Mutating a nanobody against a Minwuia histidine phosphatase family protein

The site on this histidine phosphatase family protein from unclassified Minwuia posed a problem of mixed chemistry. A helix end, a loop and neighboring strands placed hydrophobic side chains among charges and backbone polar groups. A binder had to cover the greasy parts while compensating any polar groups it cut off from water.

Target sequence: MRITMLRHGRTAWNAERRIQGRTDIPLSDTGRQALEGLRLAPAQDAEVWISSPLTRATETARILSGSRPHTTDARLMEMNFGDWEGHTHADLIAADPAGMRRSEARGIHMRPPGGETPAEVATRLLDFLSSREESALVLVSHKGVIRAALARASGWDMTSDPPFAIKWHMAQTFLFDDGRLRIDRLNIPLVAA

Starting nanobody (VHH): QVQLQESGGGLVQPGGSLRLSCAASGLISPINFMSWYRQAPGKERELVATTLSDSDLTQYADSVKGRFTISRDNAKNTVSLQMNSLKPEDTAVYYCNLLGWPGGGRYDYWGQGTQVTVSS

Co-folded model of the target and the binder:
């Protein structure tokens, strides 16, 4: 199974660097405008589009699919950031520098109070993929979910920077076969409609 | 437990080519990154190119895109860097790196480096 993953467009909280998680922040006007007139290249497209049910993802799926039908699945929602939602990383570091260092050292097992770990996000993503039978999918999701996918596929434990870069406005592709996720291609530009 | 040996460095004129090779020996995790880094005098070590063992993933620093090609032989645990259209700015010690997380522990090995000098 080939999977194309797209991150949602920009929100007001992206501009403010505020952690969104499960908080349902919509696309900003500028974020919506930046997506209009863009589409996936044909090689990364598929008949089946599935998005996170969070508004920023459903709106992104509607725009980038050219208003084709798409469904939602809760297993594609952003990582639950619990008590960190609404705050910036800078505010959290300023409030508790030692605690934030300890959290970062846990990598894929880091848990915001009341939230999820990246390892748990990867588990629910793989559960979703295992339930599907399509040869190709387009998924509109979130940075936390794509990061969890990258970690699961590469073995990266998130305790340090990985030896690759992601352009979050571009498409990332994966292969999923026999319960195993692999990275296919990274940083594939969107094209003009 | 793992040793990395670089080879293929040397002196070359601007516009020339070199091919670096890195052989990994010892117990190698099946999922890993093999990468080339470089460090010029007075500068920080920088990532040049990277590969993933179970993927066609390759990435390059912007300064080398279109000129350098990384390739990998998983059966021999060998990575190569074909360096074309070399510039004086490419002069550095080039290091091979093997990075992975088998069983949850960090697995980070470095070669001793090979000198590349681009000079007229």
């Amino acid at each position: 199974m080939r999977i194309t993953m797209l991150r949602h467009g920009r929100t007001a909280w992206n501009a403010e660097r505020r952690i969104q998680g499960r908080t349902d922040i919509p696309l900003s006007d500028t974020g919506r405008q930046a997506l209009e007139g863009l589409r996936l290249a044909p090689a990364q497209d598929a008949e089946v589009w599935i998005s996170s049910p969070l508004t920023r993802a459903t709106e992104t799926a509607r725009i980038l699919s050219g208003s084709r039908p798409h469904t939602t699945d809760a297993r594609l929602m952003e990582m639950n950031f619990g008590d960190w939602e609404g705050h910036t990383h800078a505010d959290l570091i300023a409030a508790d520098p030692a605690g934030m260092r300890r959290s970062e050292a846990r990598g894929i097992h880091m848990r915001p109070p009341g939230g999820e770990t990246p390892a748990e996000v990867a588990t629910r993503l793989l559960d979703f993929l295992s339930s599907r039978e399509e040869s190709a999918l387009v998924l509109v999701s979130h940075k936390g979910v794509i990061r969890a996918a990258l970690a699961r596929a590469s073995g990266w434990d998130m305790t340090s920077d990985p030896p690759f870069a992601i352009k979050w406005h571009m498409a990332q592709t994966f292969l999923f076969d026999d319960g195993r996720l692999r990275i296919d291609r990274l940083n594939i530009p969107l094209v003009a409609a | 437990q793992v040793q990395l040996q670089e080879s293929g460095g040397g002196l070359v004129q601007p516009g020339g080519s070199l091919r670096l090779s890195c052989a990994a020996s010892g117990l190698i995790s099946p999922i890993n990154f093999m990468s080339w880094y470089r460090q010029a005098p007075g500068k920080e070590r920088e990532l040049v190119a990277t590969t993933l063992s179970d993927s066609d993933l390759t990435q390059y620093a912007d300064s080398v895109k279109g000129r350098f090609t990384i390739s990998r032989d998983n059966a021999k645990n060998t990575v190569s860097l074909q360096m074309n259209s070399l510039k004086p700015e490419d002069t550095a010690v080039y290091y091979c790196n093997l990075l992975g997380w088998p069983g949850g522990g960090r697995y980070d090995y470095w070669g001793q480096g090979t000198q590349v000098t681009v000079s007229s």

All structures and binding effects described here were predicted by computer, and none was measured. Numbering runs sequentially along each chain, without an antibody numbering scheme. A script chose the mutations, and each trial was made on and compared with the incumbent, the best design up to that point.

Trial 1. The binder was changed from S to G at position 55, D to P at 56 and G to A at 100. In CDR2, S55 had hydrogen-bonded to the backbone of target I183, while D56 and CDR3's G100 had no steady target contact. The result was a large predicted loss, with no reliable binding pose. Adding or removing glycine and proline changes the shapes a loop can adopt, so either loop might have been disturbed. The starting design stayed.

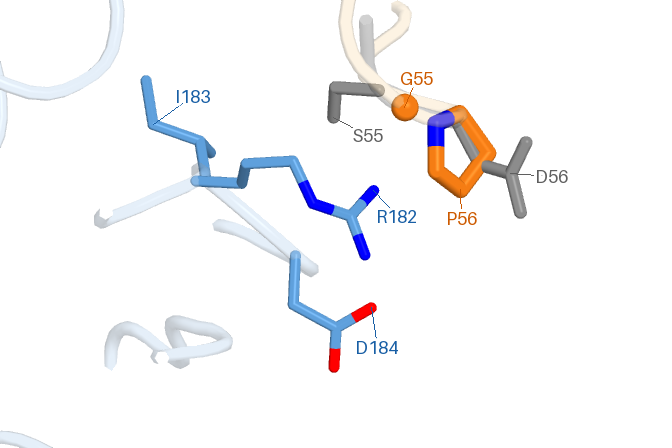
S55G and D56P overlaid on the earlier pose near target R182, I183 and D184, with old side chains gray, new ones orange and target residues blue. Only one of the repeated predictions is pictured each time, with dashes for its possible hydrogen bonds; the text follows the consensus of the predictions, so the two can differ.

Trial 2. Next came D to N at position 54 in CDR2. The aspartate had formed a salt bridge with target R180 and a backbone hydrogen bond to R182. The mutation was predicted to improve binding, and the variant became the incumbent. N54 hydrogen-bonded instead to the backbone of target A153, while contact with target I183 passed from binder L52 to L57. An amide can donate a hydrogen bond and is cheaper to desolvate than a carboxylate, which may have outweighed the lost salt bridge.

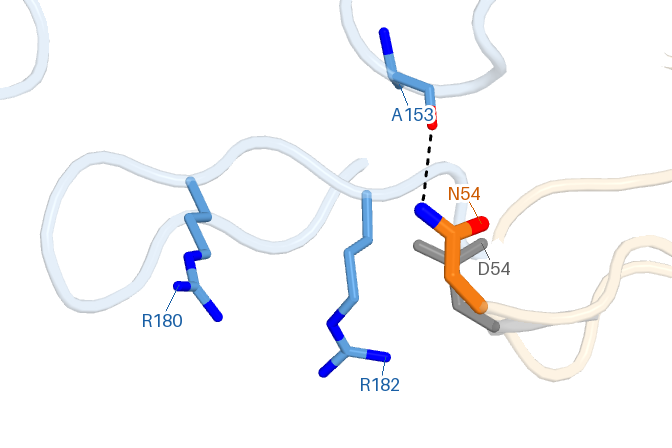
D54N with target A153, R180 and R182.

Trial 3. CDR2 was mutated from L to F at position 57, where the leucine had rested against target I183 and L186. Predicted affinity increased greatly, and F57 was carried forward. The ring kept those partners and also reached target F164, and binder L52 regained I183. The larger, flat side chain probably filled the hydrophobic patch between the target's loop and strand more completely.

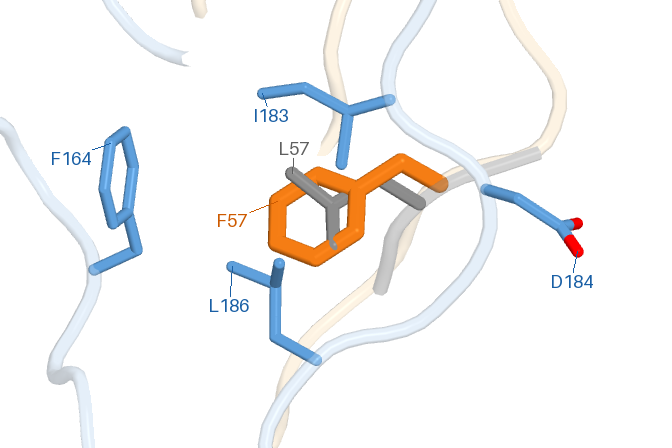
L57F with target F164, I183, D184 and L186.

Trial 4. This trial made only D to P at position 56, a CDR2 residue with no consistent target partner. Predicted binding was essentially unchanged, so the incumbent kept its aspartate. P56 only grazed target R182, I183 and D184. The loop apparently tolerated proline here without profiting from it.

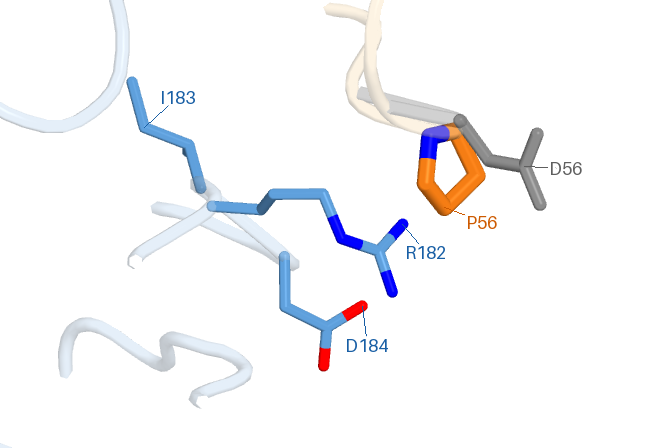
D56P with target R182, I183 and D184.

Trial 5. In CDR1, the mutation was F to I at position 33. The phenylalanine had lain against target S154, P163 and F164. Predicted binding was weaker, and F33 stayed. I33 kept S154 and P163 but exchanged F164 for W156. Binder T50 gained a hydrogen bond to the P163 backbone and Q59 gained packing on A165, but I31 left S154, and W101 lost its W156 contact and its hydrogen bond to D157. The smaller, branched side chain seemed to support the surrounding interface less well than the ring had.

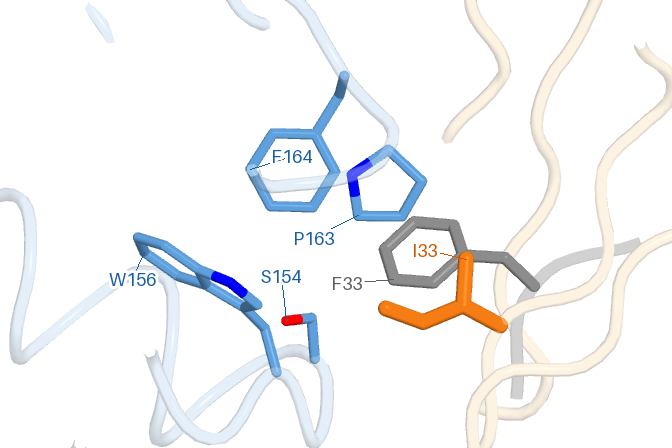
F33I with target S154, W156, P163 and F164.

Trial 6. The change was Q to L at position 59 in CDR2. The glutamine had packed against target F164 and hydrogen-bonded to the backbone of A165. The variant was expected to be a much weaker binder and was dropped. No dependable pose emerged. Leucine offers a greasy surface but no side-chain hydrogen bond, so it may have left the target's backbone without a partner.

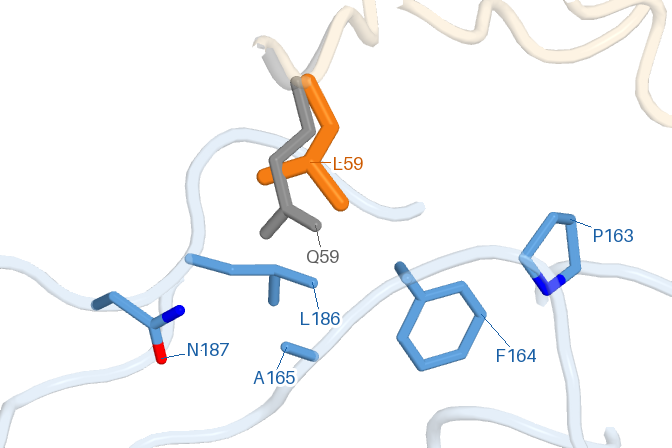
Q59L overlaid on the earlier pose near target P163, F164, A165, L186 and N187.

Trial 7. This variant combined S to P at position 29 and I to R at 31, both in CDR1, with F to L at 57. S29 had no steady contact, I31 had touched target S154, and F57 had covered F164, I183 and L186. Predicted affinity decreased sharply, leaving the incumbent in place. The pose shifted, P29 found no lasting partner, and R31 hydrogen-bonded to the backbone of target R152. L57 no longer reached F164, L52 lost I183, and N54 lost its bond to A153. Undoing trial 3 was a likely contributor, though the CDR1 mutations could also have mattered.

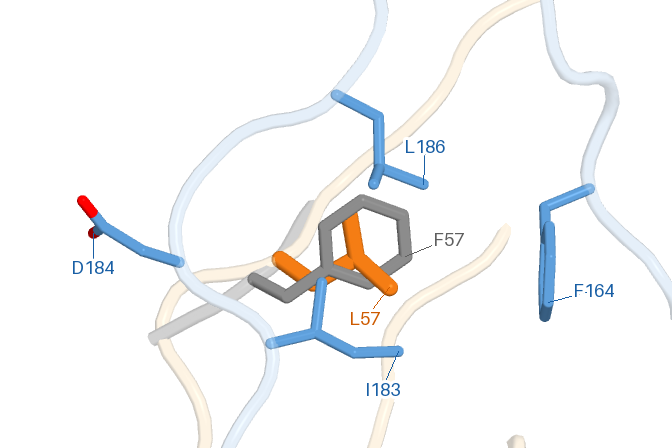
F57L with target F164, I183, D184 and L186.

Trial 8. A hydroxyl was added through F to Y at position 57, on the ring that had contacted target F164, I183 and L186. This was predicted to impair binding severely, and F57 was retained. Y57 held I183 and L186 but lost F164, and binder Q59 let go of both F164 and the A165 backbone. W101 traded its hydrogen bond to target D157 for one to S160. The patch may have lacked room or a polar partner for the hydroxyl.

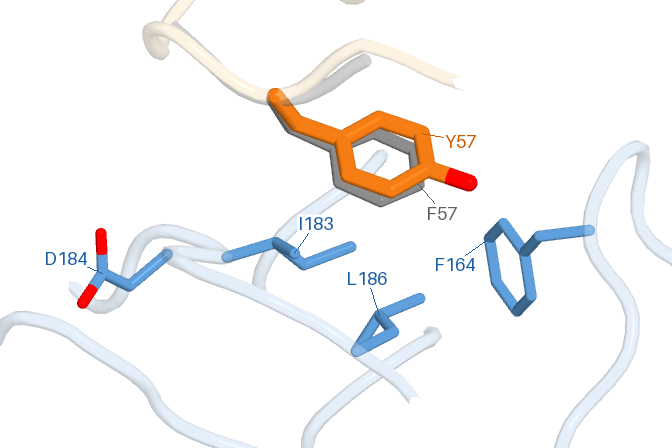
F57Y with target F164, I183, D184 and L186.

Trial 9. Here F to L at position 57 came with W to E at 101 and R to G at 106, both in CDR3. F57 had occupied its hydrophobic patch, W101 had lain along target G155, W156 and D157 with a hydrogen bond to D157, and R106 had hydrogen-bonded to S160. A heavy predicted loss followed, without a trustworthy pose, and nothing was kept. Removing aromatic surface on both sides and bringing a negative charge toward D157 were plausible causes, but their effects could not be separated.

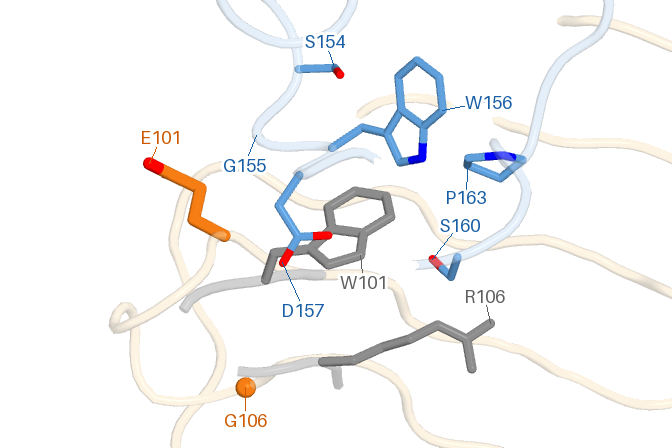
W101E and R106G with target S154, G155, W156, D157, S160 and P163.

Trial 10. The mutation was L to W at position 52, where the CDR2 leucine had nestled against target S154 and I183. Predicted binding was far weaker, so the incumbent stood. The complex could not be modelled with confidence. The indole was perhaps too bulky for the space between the target's helix end and strand.

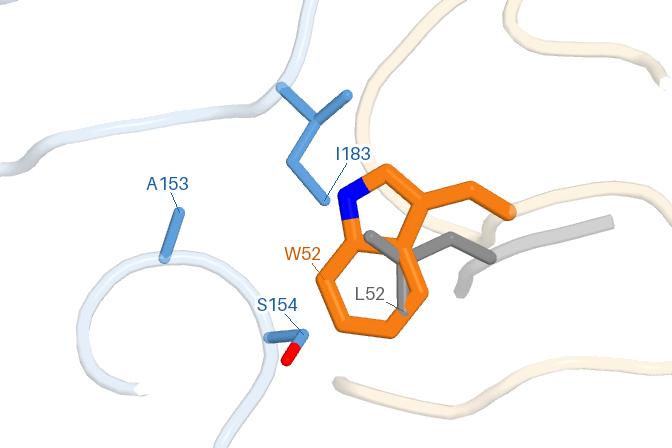
L52W with target A153, S154 and I183.

Trial 11. This trial paired S to G at position 55 and D to P at 56 with P to A at 102 in CDR3. S55 had hydrogen-bonded to the backbone of target I183, and the other two had no stable contacts. Together they gave a predicted gain and formed the new incumbent. P56 now packed against target L175 and D184, G55 only brushed R182, and A102 still had no steady partner. Since proline alone had been neutral, the adjacent glycine may have let the turn settle against the target, though A102 could have helped indirectly. The same CDR2 pair had fared poorly in trial 1, but there it came with A100 and without N54 or F57.

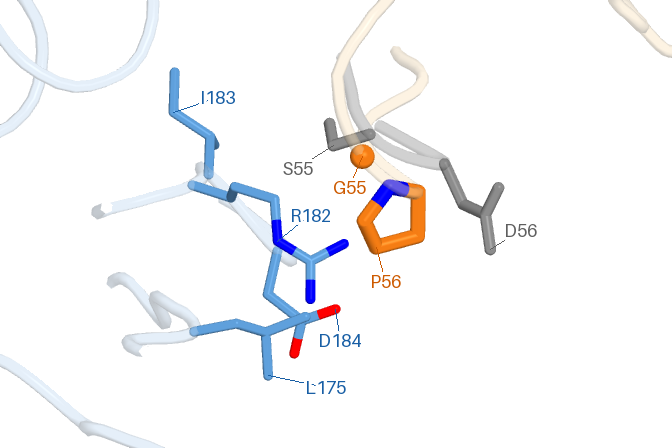
D56P and S55G with target L175, R182, I183 and D184.

Trial 12. The mutations were P to D at position 56, W to Y at 101 and A to P at 102. P56 had touched target L175 and D184, W101 had spanned G155 to D157 and hydrogen-bonded to D157, and A102 had no regular contact. The combination was predicted to impair binding greatly and was set aside. No convincing pose was found. Tyrosine may have been a poor substitute for the broader indole, but the accompanying reversions left the cause open.

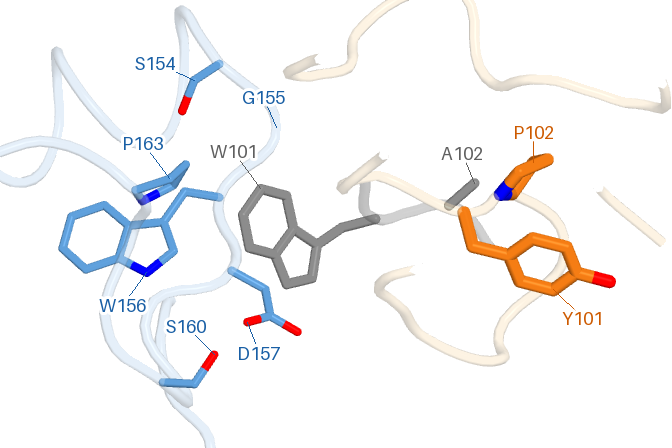
W101Y and A102P overlaid on the earlier pose near target S154, G155, W156, D157, S160 and P163.

Trial 13. CDR2 received L to Y at position 52, replacing the leucine that met target S154 and I183. Predicted affinity decreased steeply, and L52 remained. Y52 left S154, packed on R182 and I183, and hydrogen-bonded to the backbones of A153 and I183. Binder N54 moved from A153 to R182, and F57 gained a backbone hydrogen bond with target D184. These contacts did not readily explain the loss. As with tryptophan, a large ring may have strained the local fit.

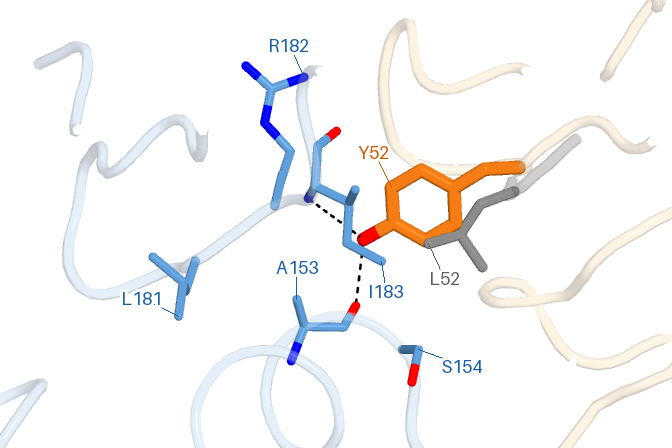
L52Y with target A153, S154, L181, R182 and I183.

Trial 14. The script made Q to I at position 59. The glutamine had been packing on target F164 and A165 and hydrogen-bonding to the A165 backbone. This variant was expected to be a far weaker binder, had no credible pose, and was discarded. Leucine and isoleucine differ in shape but both lack the amide, which suggested that the polar contact mattered.

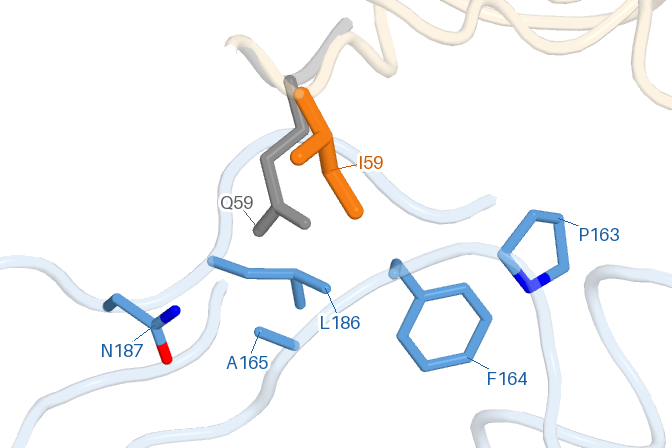
Q59I overlaid on the earlier pose near target P163, F164, A165, L186 and N187.

Trial 15. The binder took F to V at position 33, L to G at 52 and N to R at 54. F33 had contacted target S154, P163 and F164, L52 had contacted S154 and I183, and N54 had bonded to the A153 backbone. The predicted loss was large, no pose was reliable, and the incumbent held. The smaller residues may have hollowed out the interface, and R54 may have been repelled by target R180 and R182, but no single mutation could be blamed.

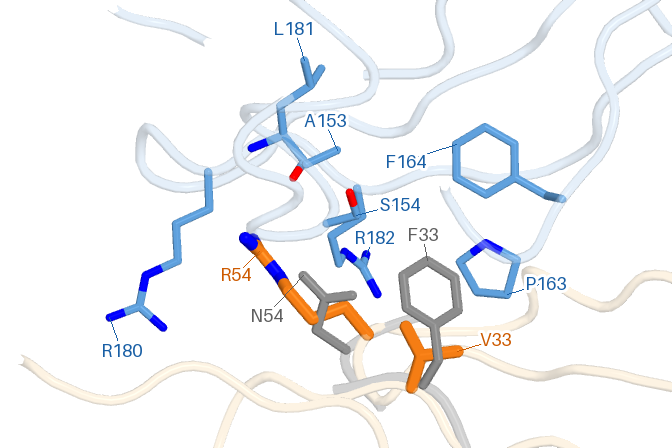
F33V and N54R overlaid on the earlier pose near target A153, S154, P163, F164, R180, L181 and R182.

Trial 16. This variant carried F to I at position 33, W to T at 101 and R to T at 106. F33 had sat on target S154, P163 and F164, W101 had covered G155 to D157 and bonded to D157, and R106 by now only skimmed S160. Predicted binding was much weaker, and none of the mutations was kept. I33 again swapped F164 for W156, T101 only hydrogen-bonded to the G155 backbone, and T106 touched D157. Binder L47 and T50 picked up target P163, but I31 and P56 lost their packing. I33 had already been unfavorable alone, and losing the indole probably added to the cost.

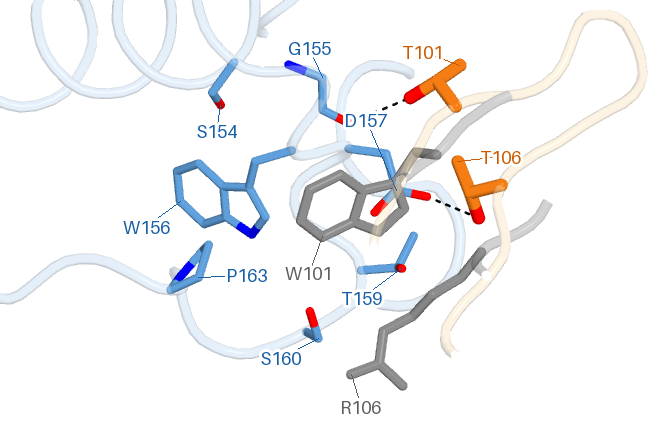
W101T and R106T with target S154, G155, W156, D157, T159, S160 and P163.

The best design overall came from trial 11. It differed from the start by D to N at position 54, S to G at 55, D to P at 56, L to F at 57 and P to A at 102. It had a confidently modelled interface and was expected to be a much stronger binder than the starting nanobody.

Final sequence: QVQLQESGGGLVQPGGSLRLSCAASGLISPINFMSWYRQAPGKERELVATTLSNGPFTQYADSVKGRFTISRDNAKNTVSLQMNSLKPEDTAVYYCNLLGWAGGGRYDYWGQGTQVTVSS

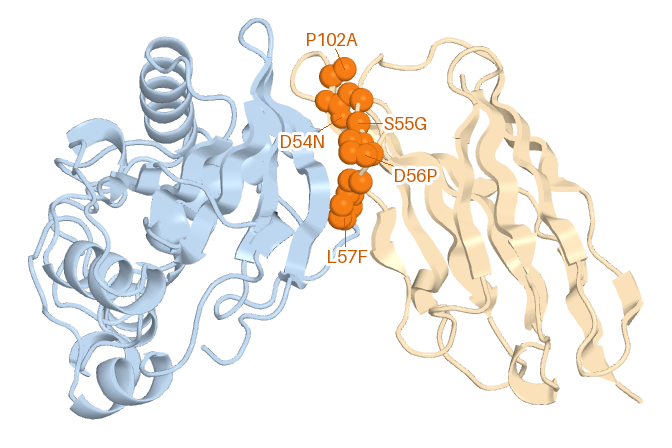
The whole final complex, with the target pale blue, the binder pale orange and side chains that differ from the start as orange spheres.

For this target, the predictions favored a closely fitted hydrophobic center: phenylalanine at binder position 57 over target F164, I183 and L186, phenylalanine at 33 over S154, P163 and F164, and a compact leucine at 52 against S154 and I183. Around it they favored neutral amides facing the target's backbone, with N54 at A153 and Q59 at A165. Binder I31 and L99 added packing on S154 and P163. W101 covered target G155 to D157 and looked worth keeping, although it was never replaced alone. The G55 and P56 turn near L175 and D184 was favored only together with A102, in a design already carrying N54 and F57. The predictions argued against large aromatics at 52, tyrosine or leucine at 57, a smaller branched residue at 33, and aliphatic replacements for Q59.